A tryptophan on a helix lay at the heart of the binding site, offering a broad aromatic face amid many charged side chains. It belonged to the target, a putative pterin-4-alpha-carbinolamine dehydratase from a Nitrososphaerota archaeon, and the binder was a nanobody (VHH). All structures and binding outcomes described here came from prediction, and none was measured.

Target sequence: MSVVKLLTKAKIESELKELDGWKLDRDFITKTFEFKTFMAGIRFVNDVAQIAEEEEHHPDIHIRYTTIRLSIQTHSEGGVTEWDIGLARRIENFLHQNPVTMR

Starting nanobody: QVQLQESGGGLEQAGDSLRLSCAASGLTVDLNHMGWFRQAPGKEREFVAYIASGSGSTYYTNSVKGRFTISRDNAKNTVYLQMNSLKPEDTAVYYCARPTPLTLKNANDPFAYWGQGTQVTVSS

Computed backbone of the complex, before any changes:
Amino acid sequence: MSVVKLLTKAKIESELKELDGWKLDRDFITKTFEFKTFMAGIRFVNDVAQIAEEEEHHPDIHIRYTTIRLSIQTHSEGGVTEWDIGLARRIENFLHQNPVTMR
Amino acid sequence: QVQLQESGGGLEQAGDSLRLSCAASGLTVDLNHMGWFRQAPGKEREFVAYIASGSGSTYYTNSVKGRFTISRDNAKNTVYLQMNSLKPEDTAVYYCARPTPLTLKNANDPFAYWGQGTQVTVSS
Repeated sequence: MSVVKLLTKAKIESELKELDGWKLDRDFITKTFEFKTFMAGIRFVNDVAQIAEEEEHHPDIHIRYTTIRLSIQTHSEGGVTEWDIGLARRIENFLHQNPVTMR
Repeated sequence: QVQLQESGGGLEQAGDSLRLSCAASGLTVDLNHMGWFRQAPGKEREFVAYIASGSGSTYYTNSVKGRFTISRDNAKNTVYLQMNSLKPEDTAVYYCARPTPLTLKNANDPFAYWGQGTQVTVSS
């Protein structure tokens, strides 16, 4: 049995309404984060890495100076699942509770 | 520290209903995927049901679909498993967990957090 299922586009779009700035891009959900300093971006990357380890589910992380782009999918399924949405939600909840991280 | 406390197990007759509860502390049940697993004597622990973080979408193993319902009460930080139309094959220790994608394959996952389990026995 499979408990890791690809979500329909409609379901993904519905979930993303609650996740400001996250977009469906082909088979990934993505968001770009901007930071005032390089080190603030690096701290954010480390915080994301810790969350990903706890979820045992990891994003692609692209670092371009003070711009960080996260892209998430379930590679074994070739698309977006509840686990990808859950990781994005965990990241957003962390930022909501720790707004100083964006500085 | 995450703690998951299952309760509500017992001895039932085939066809009966039973509701299990899982009180959580150290995590917020609506921010996590939450699930129920079970282990029958001499068998591997198997997935029963989970409820997705945020959305609350539910997923079930085939043998319990239509009979079992997972739900949560965010105000009480508690997850439930309503078990209807019980069968002797449902006899097991039932565990509440915070699963990860890997938990469905490996019960020793350090991030899966497990309760102590509650026994459900269904006689014919």

Residues are numbered sequentially along each chain, without an antibody numbering scheme. In the starting model, the tryptophan, target Trp83, was surrounded by binder His33 of CDR1, Tyr50 of CDR2, and Pro99 and Pro101 of CDR3. CDR2 also reached target Glu82 and Arg89, CDR3 lay along the target's acidic stretch from Glu53 to Glu56, and framework Phe47 rested on target Val3.

## Mutant 1: position 102

Leu102→Gln, in the binder's CDR3, was predicted to boost binding. The leucine had only grazed target Glu56, whereas the glutamine settled against it. A polar amide probably made a better neighbour for this acidic loop residue than a hydrocarbon did. The mutation was carried forward.

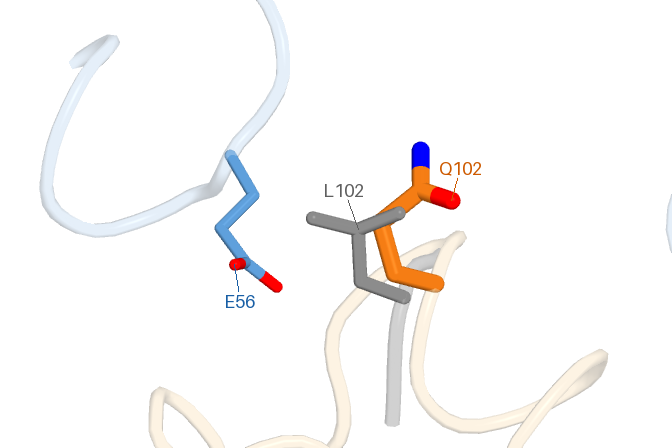
Leu102→Gln beside target Glu56, with the old side chain in gray, the new one in orange and the target in blue. Throughout, dashed lines are the polar contacts of just the one model drawn; the text goes by what most predictions agree on, which may be fewer bonds.

## Mutant 2: position 33

With His33→Phe in CDR1, the modelled interface deteriorated relative to the best design so far. Either ring lay against target Glu82 and Trp83, so the differences appeared elsewhere. Binder Ser55 lost its hydrogen bond to target Glu15, and binder Thr100 came away from target Glu55. These losses may have outweighed the relief of separating binder Lys65 from the similarly charged target Lys5. The mutant was set aside.

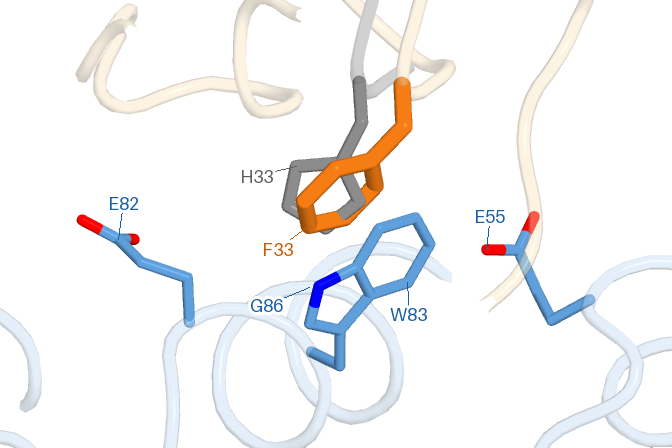
His33→Phe with target Glu55, Glu82, Trp83 and Gly86.

## Mutant 3: position 53

The CDR2 mutation Ser53→Gly was predicted to diminish binding. Although the serine had hydrogen-bonded to target Arg89 in the starting model, it only brushed that residue and Gly86 in the best design so far. Glycine made a backbone hydrogen bond to Arg89, so the contacts did not explain the decline. Greater loop flexibility was one possible cost, and serine was kept.

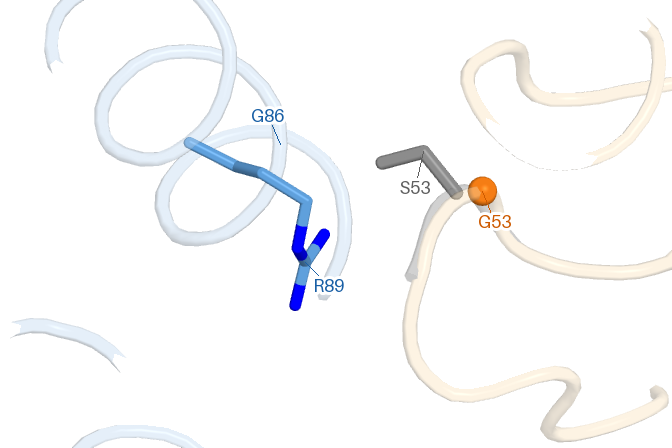
Ser53→Gly near target Gly86 and Arg89.

## Mutant 4: positions 30, 33 and 102

Asp30→Gly and His33→Phe in CDR1 were combined with Gln102→Gly in CDR3, and the modelled interface deteriorated sharply. Beforehand, binder Asp30 had no lasting contact, His33 lay against target Glu82 and Trp83, and Gln102 met target Glu56. Afterwards the nanobody could not be placed reliably on the target. The glycines might have loosened both loops, but no individual mutation could be blamed. The combination was dropped.

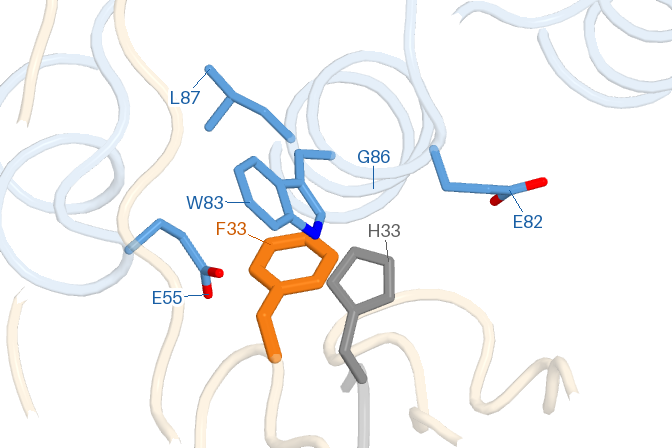
His33→Phe among target Glu55, Glu82, Trp83, Gly86 and Leu87.

## Mutant 5: positions 32, 33 and 99

Together, Asn32→Tyr and His33→Phe in CDR1 and Pro99→Ile in CDR3 were predicted to boost binding greatly. Where the asparagine had skimmed target Glu55 and Arg90, the tyrosine lay against Arg90, a common pairing of an aromatic ring with arginine. The phenylalanine preserved contact with target Glu82 and Trp83, and the isoleucine took over the proline's place on Trp83. Elsewhere, binder Tyr59 gained contact with target Val3 but lost its hydrogen bond to Glu82, and binder Lys65 parted from target Lys5.

All three mutations were carried forward. Because His33→Phe alone had been unfavourable, the gain presumably depended on one or both of its companions, though their shares could not be separated.

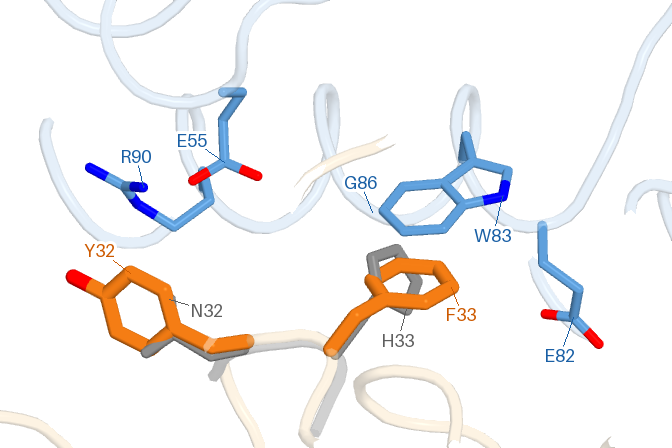
His33→Phe and Asn32→Tyr with target Glu55, Glu82, Trp83 and Arg90.

## Mutant 6: position 109

After Asp109→Tyr in CDR3, the modelled interface deteriorated markedly. The aspartate had sat close to target Glu56, an apparently unfavourable pairing of negative charges. Tyrosine removed that repulsion but hardly engaged the glutamate. Meanwhile binder Tyr50, Thr100 and Phe111 lost their packing against target Trp83, Glu55 and Glu56, respectively. The aspartate may have supported a loop shape on which those contacts relied, and it was retained.

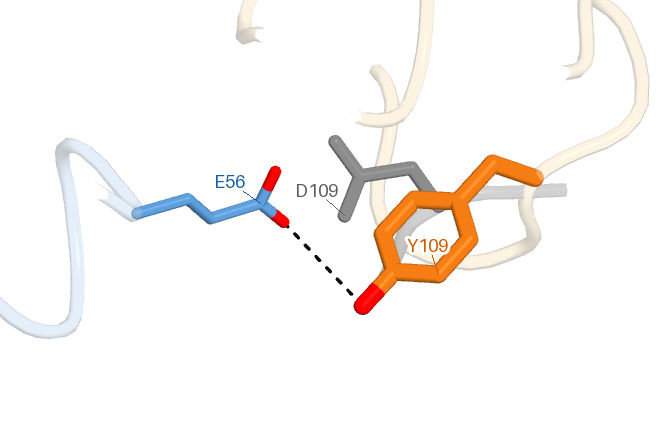
Asp109→Tyr beside target Glu56.

## Mutant 7: position 31

Leu31→Tyr, in CDR1, was predicted to diminish binding. The leucine had nestled against target Arg89 and Asn93, a helical turn apart, while the tyrosine kept only the Asn93 contact. A long, flat ring probably fitted this patch less well than a branched aliphatic side chain. Leucine stayed.

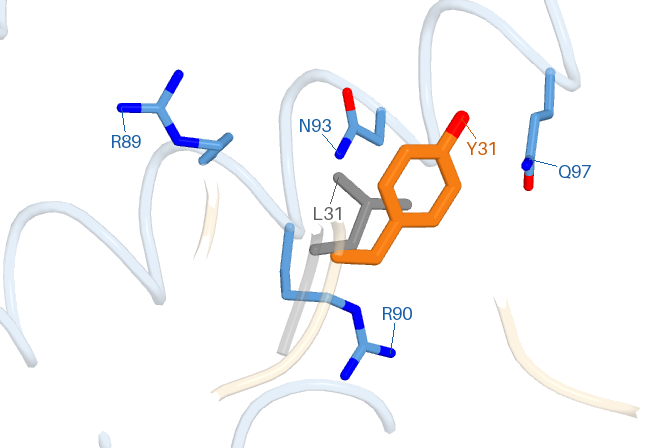
Leu31→Tyr with target Arg89, Arg90, Asn93 and Gln97.

## Mutant 8: position 53

Ser53→Gln in CDR2 made the modelled interface deteriorate severely. In place of the serine's glancing contact, glutamine pressed against target Gly86 and Arg89, hydrogen-bonded to the Gly86 backbone, and bonded to Arg89 through both its side chain and its backbone. These richer contacts did not account for the outcome. Fitting in a longer polar side chain may have carried a cost in strain or lost hydration, and the mutation was discarded.

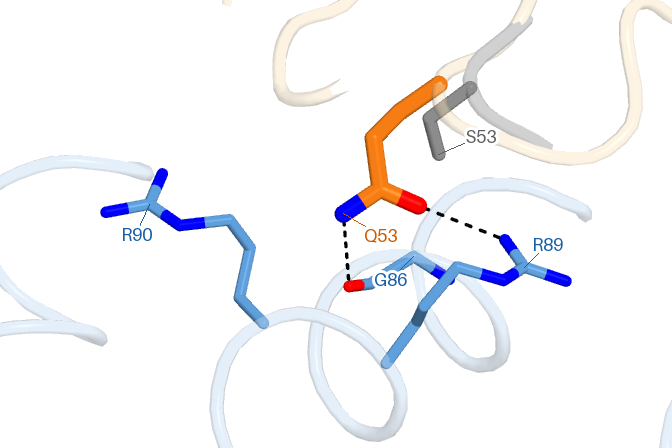
Ser53→Gln near target Gly86, Arg89 and Arg90.

## Mutant 9: position 98

At the base of CDR3, Arg98→Trp was predicted to diminish binding greatly. The arginine had formed a salt bridge with target Glu55 and a hydrogen bond to the backbone of target Glu54, despite lying near the positive target Arg90. Tryptophan merely leaned on Glu54. The polar interactions with the acidic stretch appeared to be worth much more than the nearby repulsion cost, and arginine remained.

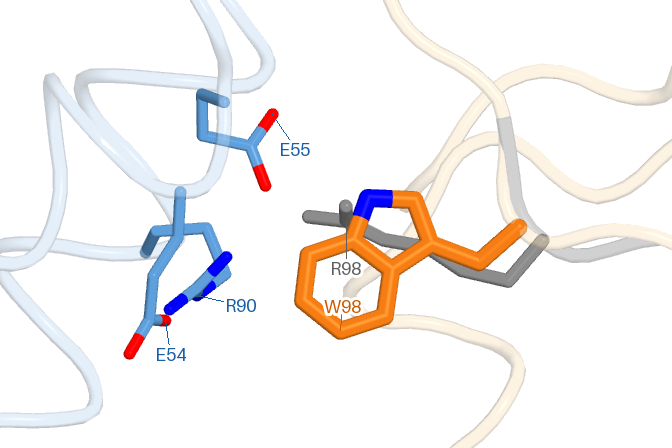
Arg98→Trp with target Glu54, Glu55 and Arg90.

## Mutant 10: positions 32, 102 and 107

When Tyr32→Asn in CDR1 was joined by Gln102→Arg and Ala107→Gly in CDR3, the modelled interface deteriorated. The tyrosine's packing against target Arg90 gave way to faint contact with Glu55 and Arg90. The new arginine lay against target Glu56 as the glutamine had, and binder position 107 made no persistent contact in either form. Binder Thr100 also lost its hydrogen bond to Glu56. Removing the ring plausibly contributed, but this mutant did not isolate that effect, and none of its mutations was kept.

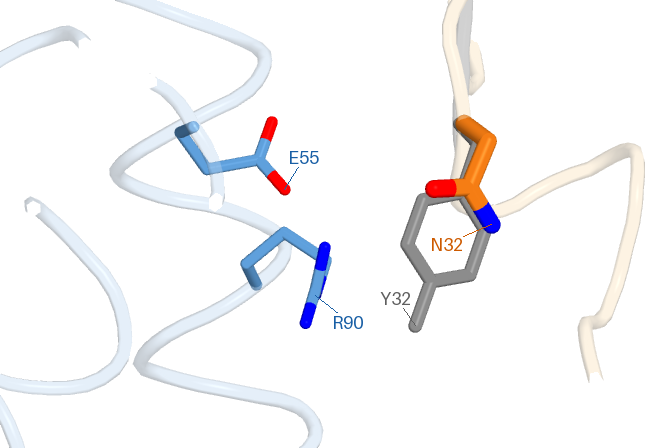
Tyr32→Asn beside target Glu55 and Arg90.

## Mutant 11: position 31

The CDR1 mutation Leu31→Ser was predicted to diminish binding. Leucine had covered target Arg89 and Asn93, but the short serine scarcely reached Arg90 and Asn93. Taken with the tyrosine result, this suggested a preference for a medium-sized hydrophobic side chain. The best design so far was unchanged.

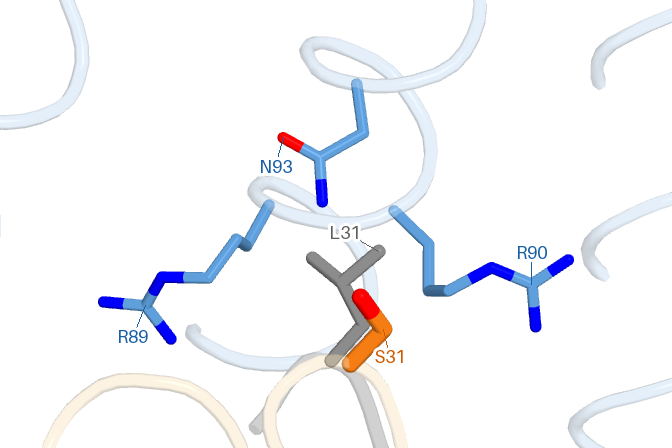
Leu31→Ser with target Arg89, Arg90 and Asn93.

## Mutant 12: positions 50, 54 and 55

Tyr50→Asn, Gly54→Pro and Ser55→Gln were made together in CDR2, and the modelled interface deteriorated drastically. Binder Tyr50 had rested on target Val3 and Trp83 and hydrogen-bonded to the Val3 backbone. Binder Gly54 had lightly touched target Arg89, and Ser55 had hydrogen-bonded to target Glu82. The mutant had no dependable binding orientation from which to read new contacts. Loss of the bridging ring, a backbone constrained by proline or crowding by glutamine could each have contributed. All three mutations were dropped.

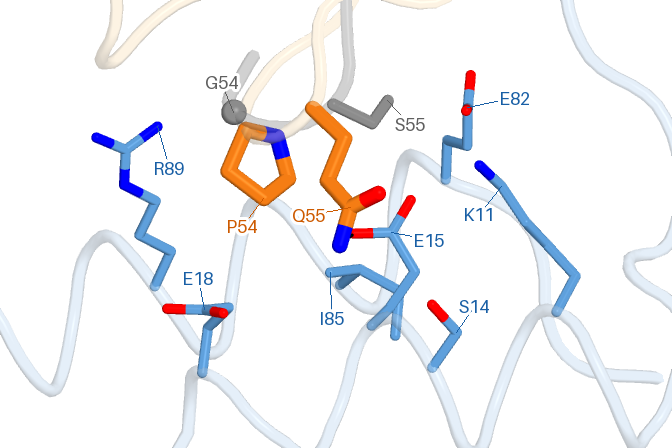
Ser55→Gln and Gly54→Pro with target residues including Lys11, Glu15, Glu82 and Arg89.

## Mutant 13: position 33

Phe33→Pro, in CDR1, was predicted to diminish binding substantially. The phenylalanine had spanned target Glu82 and Trp83, whereas proline reached only Trp83. Besides covering less surface, proline restricts the backbone and lacks an amide hydrogen, so it may also have distorted the loop. Phenylalanine was retained.

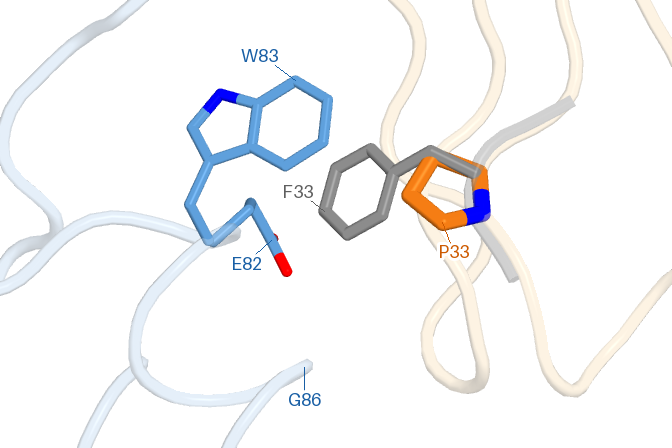
Phe33→Pro near target Glu82, Trp83 and Gly86.

## Mutant 14: position 109

With Asp109→Glu in CDR3, the modelled interface deteriorated. The negative charge remained near target Glu56, and binder Tyr59 slipped away from target Val3. The local contacts offered little explanation. Since both glutamate and tyrosine had disturbed packing elsewhere, the aspartate's compact shape may have mattered, and it stayed.

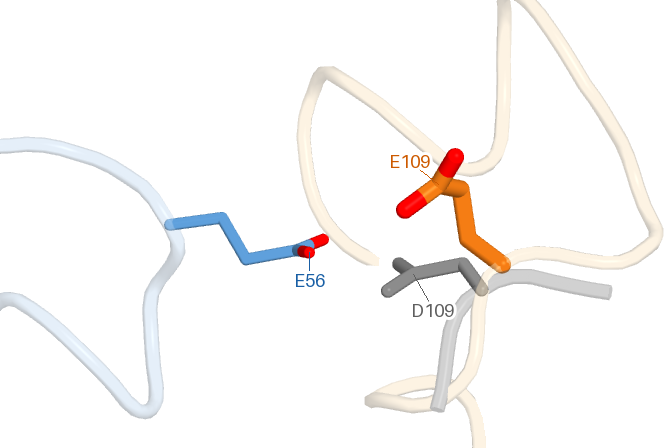
Asp109→Glu beside target Glu56.

## Mutant 15: position 33

In CDR1, Phe33→Gly was predicted to diminish binding. The ring's contacts with target Glu82 and Trp83 vanished, and glycine made no stable replacement. The surroundings adjusted: binder Leu31 met target Arg90, and binder Tyr50 and Tyr59 met target Val4, although Tyr50 lost its hydrogen bond to the Val3 backbone. This repacking perhaps explained why glycine cost less than proline had, but the mutation was not adopted.

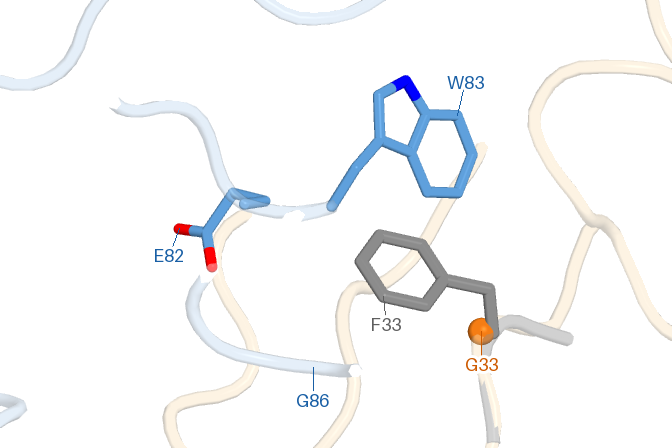
Phe33→Gly with target Glu82, Trp83 and Gly86.

## Mutant 16: position 32

Tyr32→Asp in CDR1 caused the modelled interface to deteriorate. The aspartate replaced the ring's packing against target Arg90 with a salt bridge, but also brought its charge close to target Glu55. With opposite target charges side by side, a neutral aromatic residue probably had the advantage of engaging one without repelling the other. Tyrosine was kept.

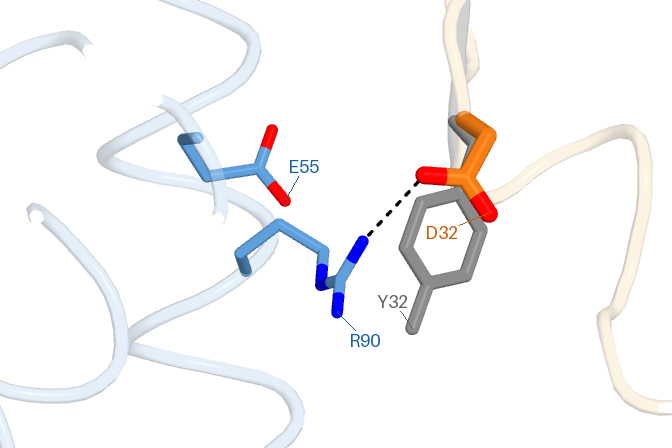
Tyr32→Asp beside target Glu55 and Arg90.

## Mutant 17: position 101

Pro101→Arg, in CDR3, was predicted to boost binding. The proline had sat against target His57 and Trp83. Arginine gave up His57, held on to Trp83 and extended to target Val4 and Thr74, while binder Tyr50 gained a hydrogen bond to Trp83. No salt bridge appeared, so the benefit seemed to come from reach and packing. The mutant became the best design so far.

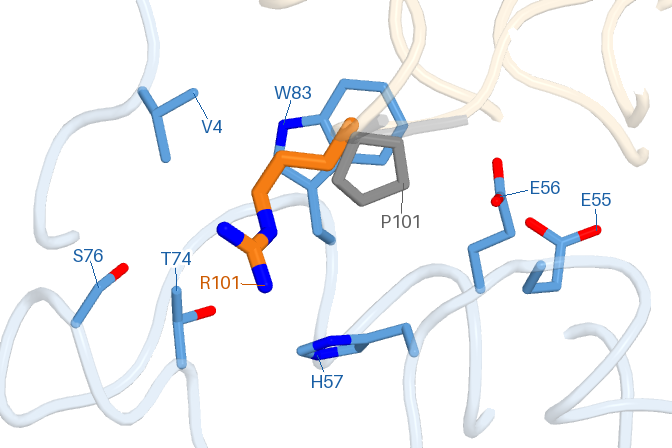
Pro101→Arg with target residues including Val4, His57, Thr74 and Trp83.

## Mutant 18: position 101

Arg101→Leu in CDR3 left the modelled interface essentially unchanged in quality. Leucine maintained the contacts with target Val4 and Trp83 but not with Thr74. This suggested that neither the positive charge nor the Thr74 contact was essential, and that spanning Val4 and Trp83 was the useful shared feature. Arginine remained in place.

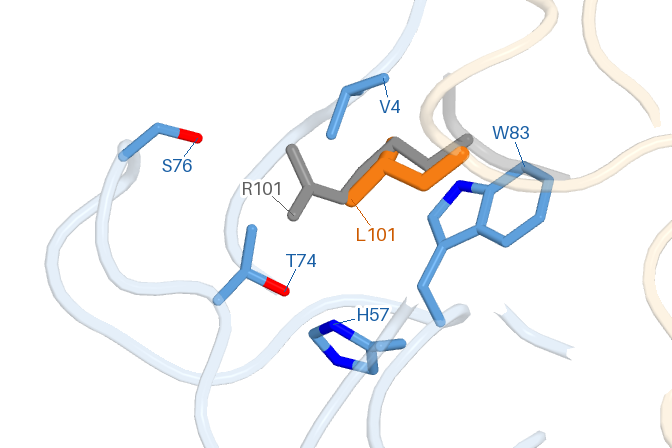
Arg101→Leu with target Val4, His57, Thr74, Ser76 and Trp83.

## The final design and its lessons

The best design overall was mutant 17, which carried Asn32→Tyr, His33→Phe, Pro99→Ile, Pro101→Arg and Leu102→Gln. Its interface was modelled with confidence and was greatly improved over that of the starting nanobody.

Final nanobody: QVQLQESGGGLEQAGDSLRLSCAASGLTVDLYFMGWFRQAPGKEREFVAYIASGSGSTYYTNSVKGRFTISRDNAKNTVYLQMNSLKPEDTAVYYCARITRQTLKNANDPFAYWGQGTQVTVSS

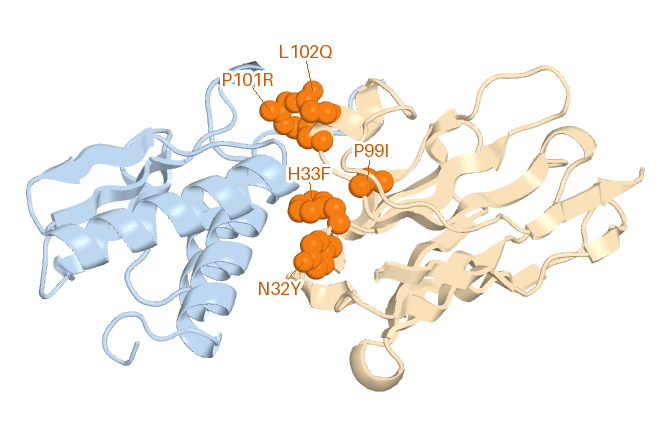
The whole final complex, with the target in pale blue, the binder in pale orange and the side chains that differ from the start as orange spheres.

The predictions favoured a binder that enclosed target Trp83 with aromatic and aliphatic surface. Binder Phe33, Tyr50 and Ile99 supplied it, along with an arginine or leucine at position 101 that also reached target Val4, although Phe33 had entered only as part of a combination. In the final model, binder Phe47, Tyr50 and Tyr59 covered target Val3, and the small hydroxyl-bearing Ser55 and Ser57 hydrogen-bonded to target Glu82.

Along the target's acidic stretch, the models favoured a positive binder Arg98 opposite Glu55 and a neutral polar Gln102 beside Glu56, with binder Thr100 and Phe111 packed alongside. On the helix beyond Trp83, they preferred an aromatic binder Tyr32 against target Arg90 and a medium-sized hydrophobic Leu31 against target Asn93.

The predictions disfavoured proline or glycine at binder position 33, a negative charge at 32, tryptophan at 98, the combined remodelling of CDR2, and every replacement tried for Leu31, Ser53 or Asp109. Adding a hydrogen bond or salt bridge, or removing a repulsion, was not enough by itself to boost predicted binding, which appeared to depend on how well each side chain fitted the interface as a whole.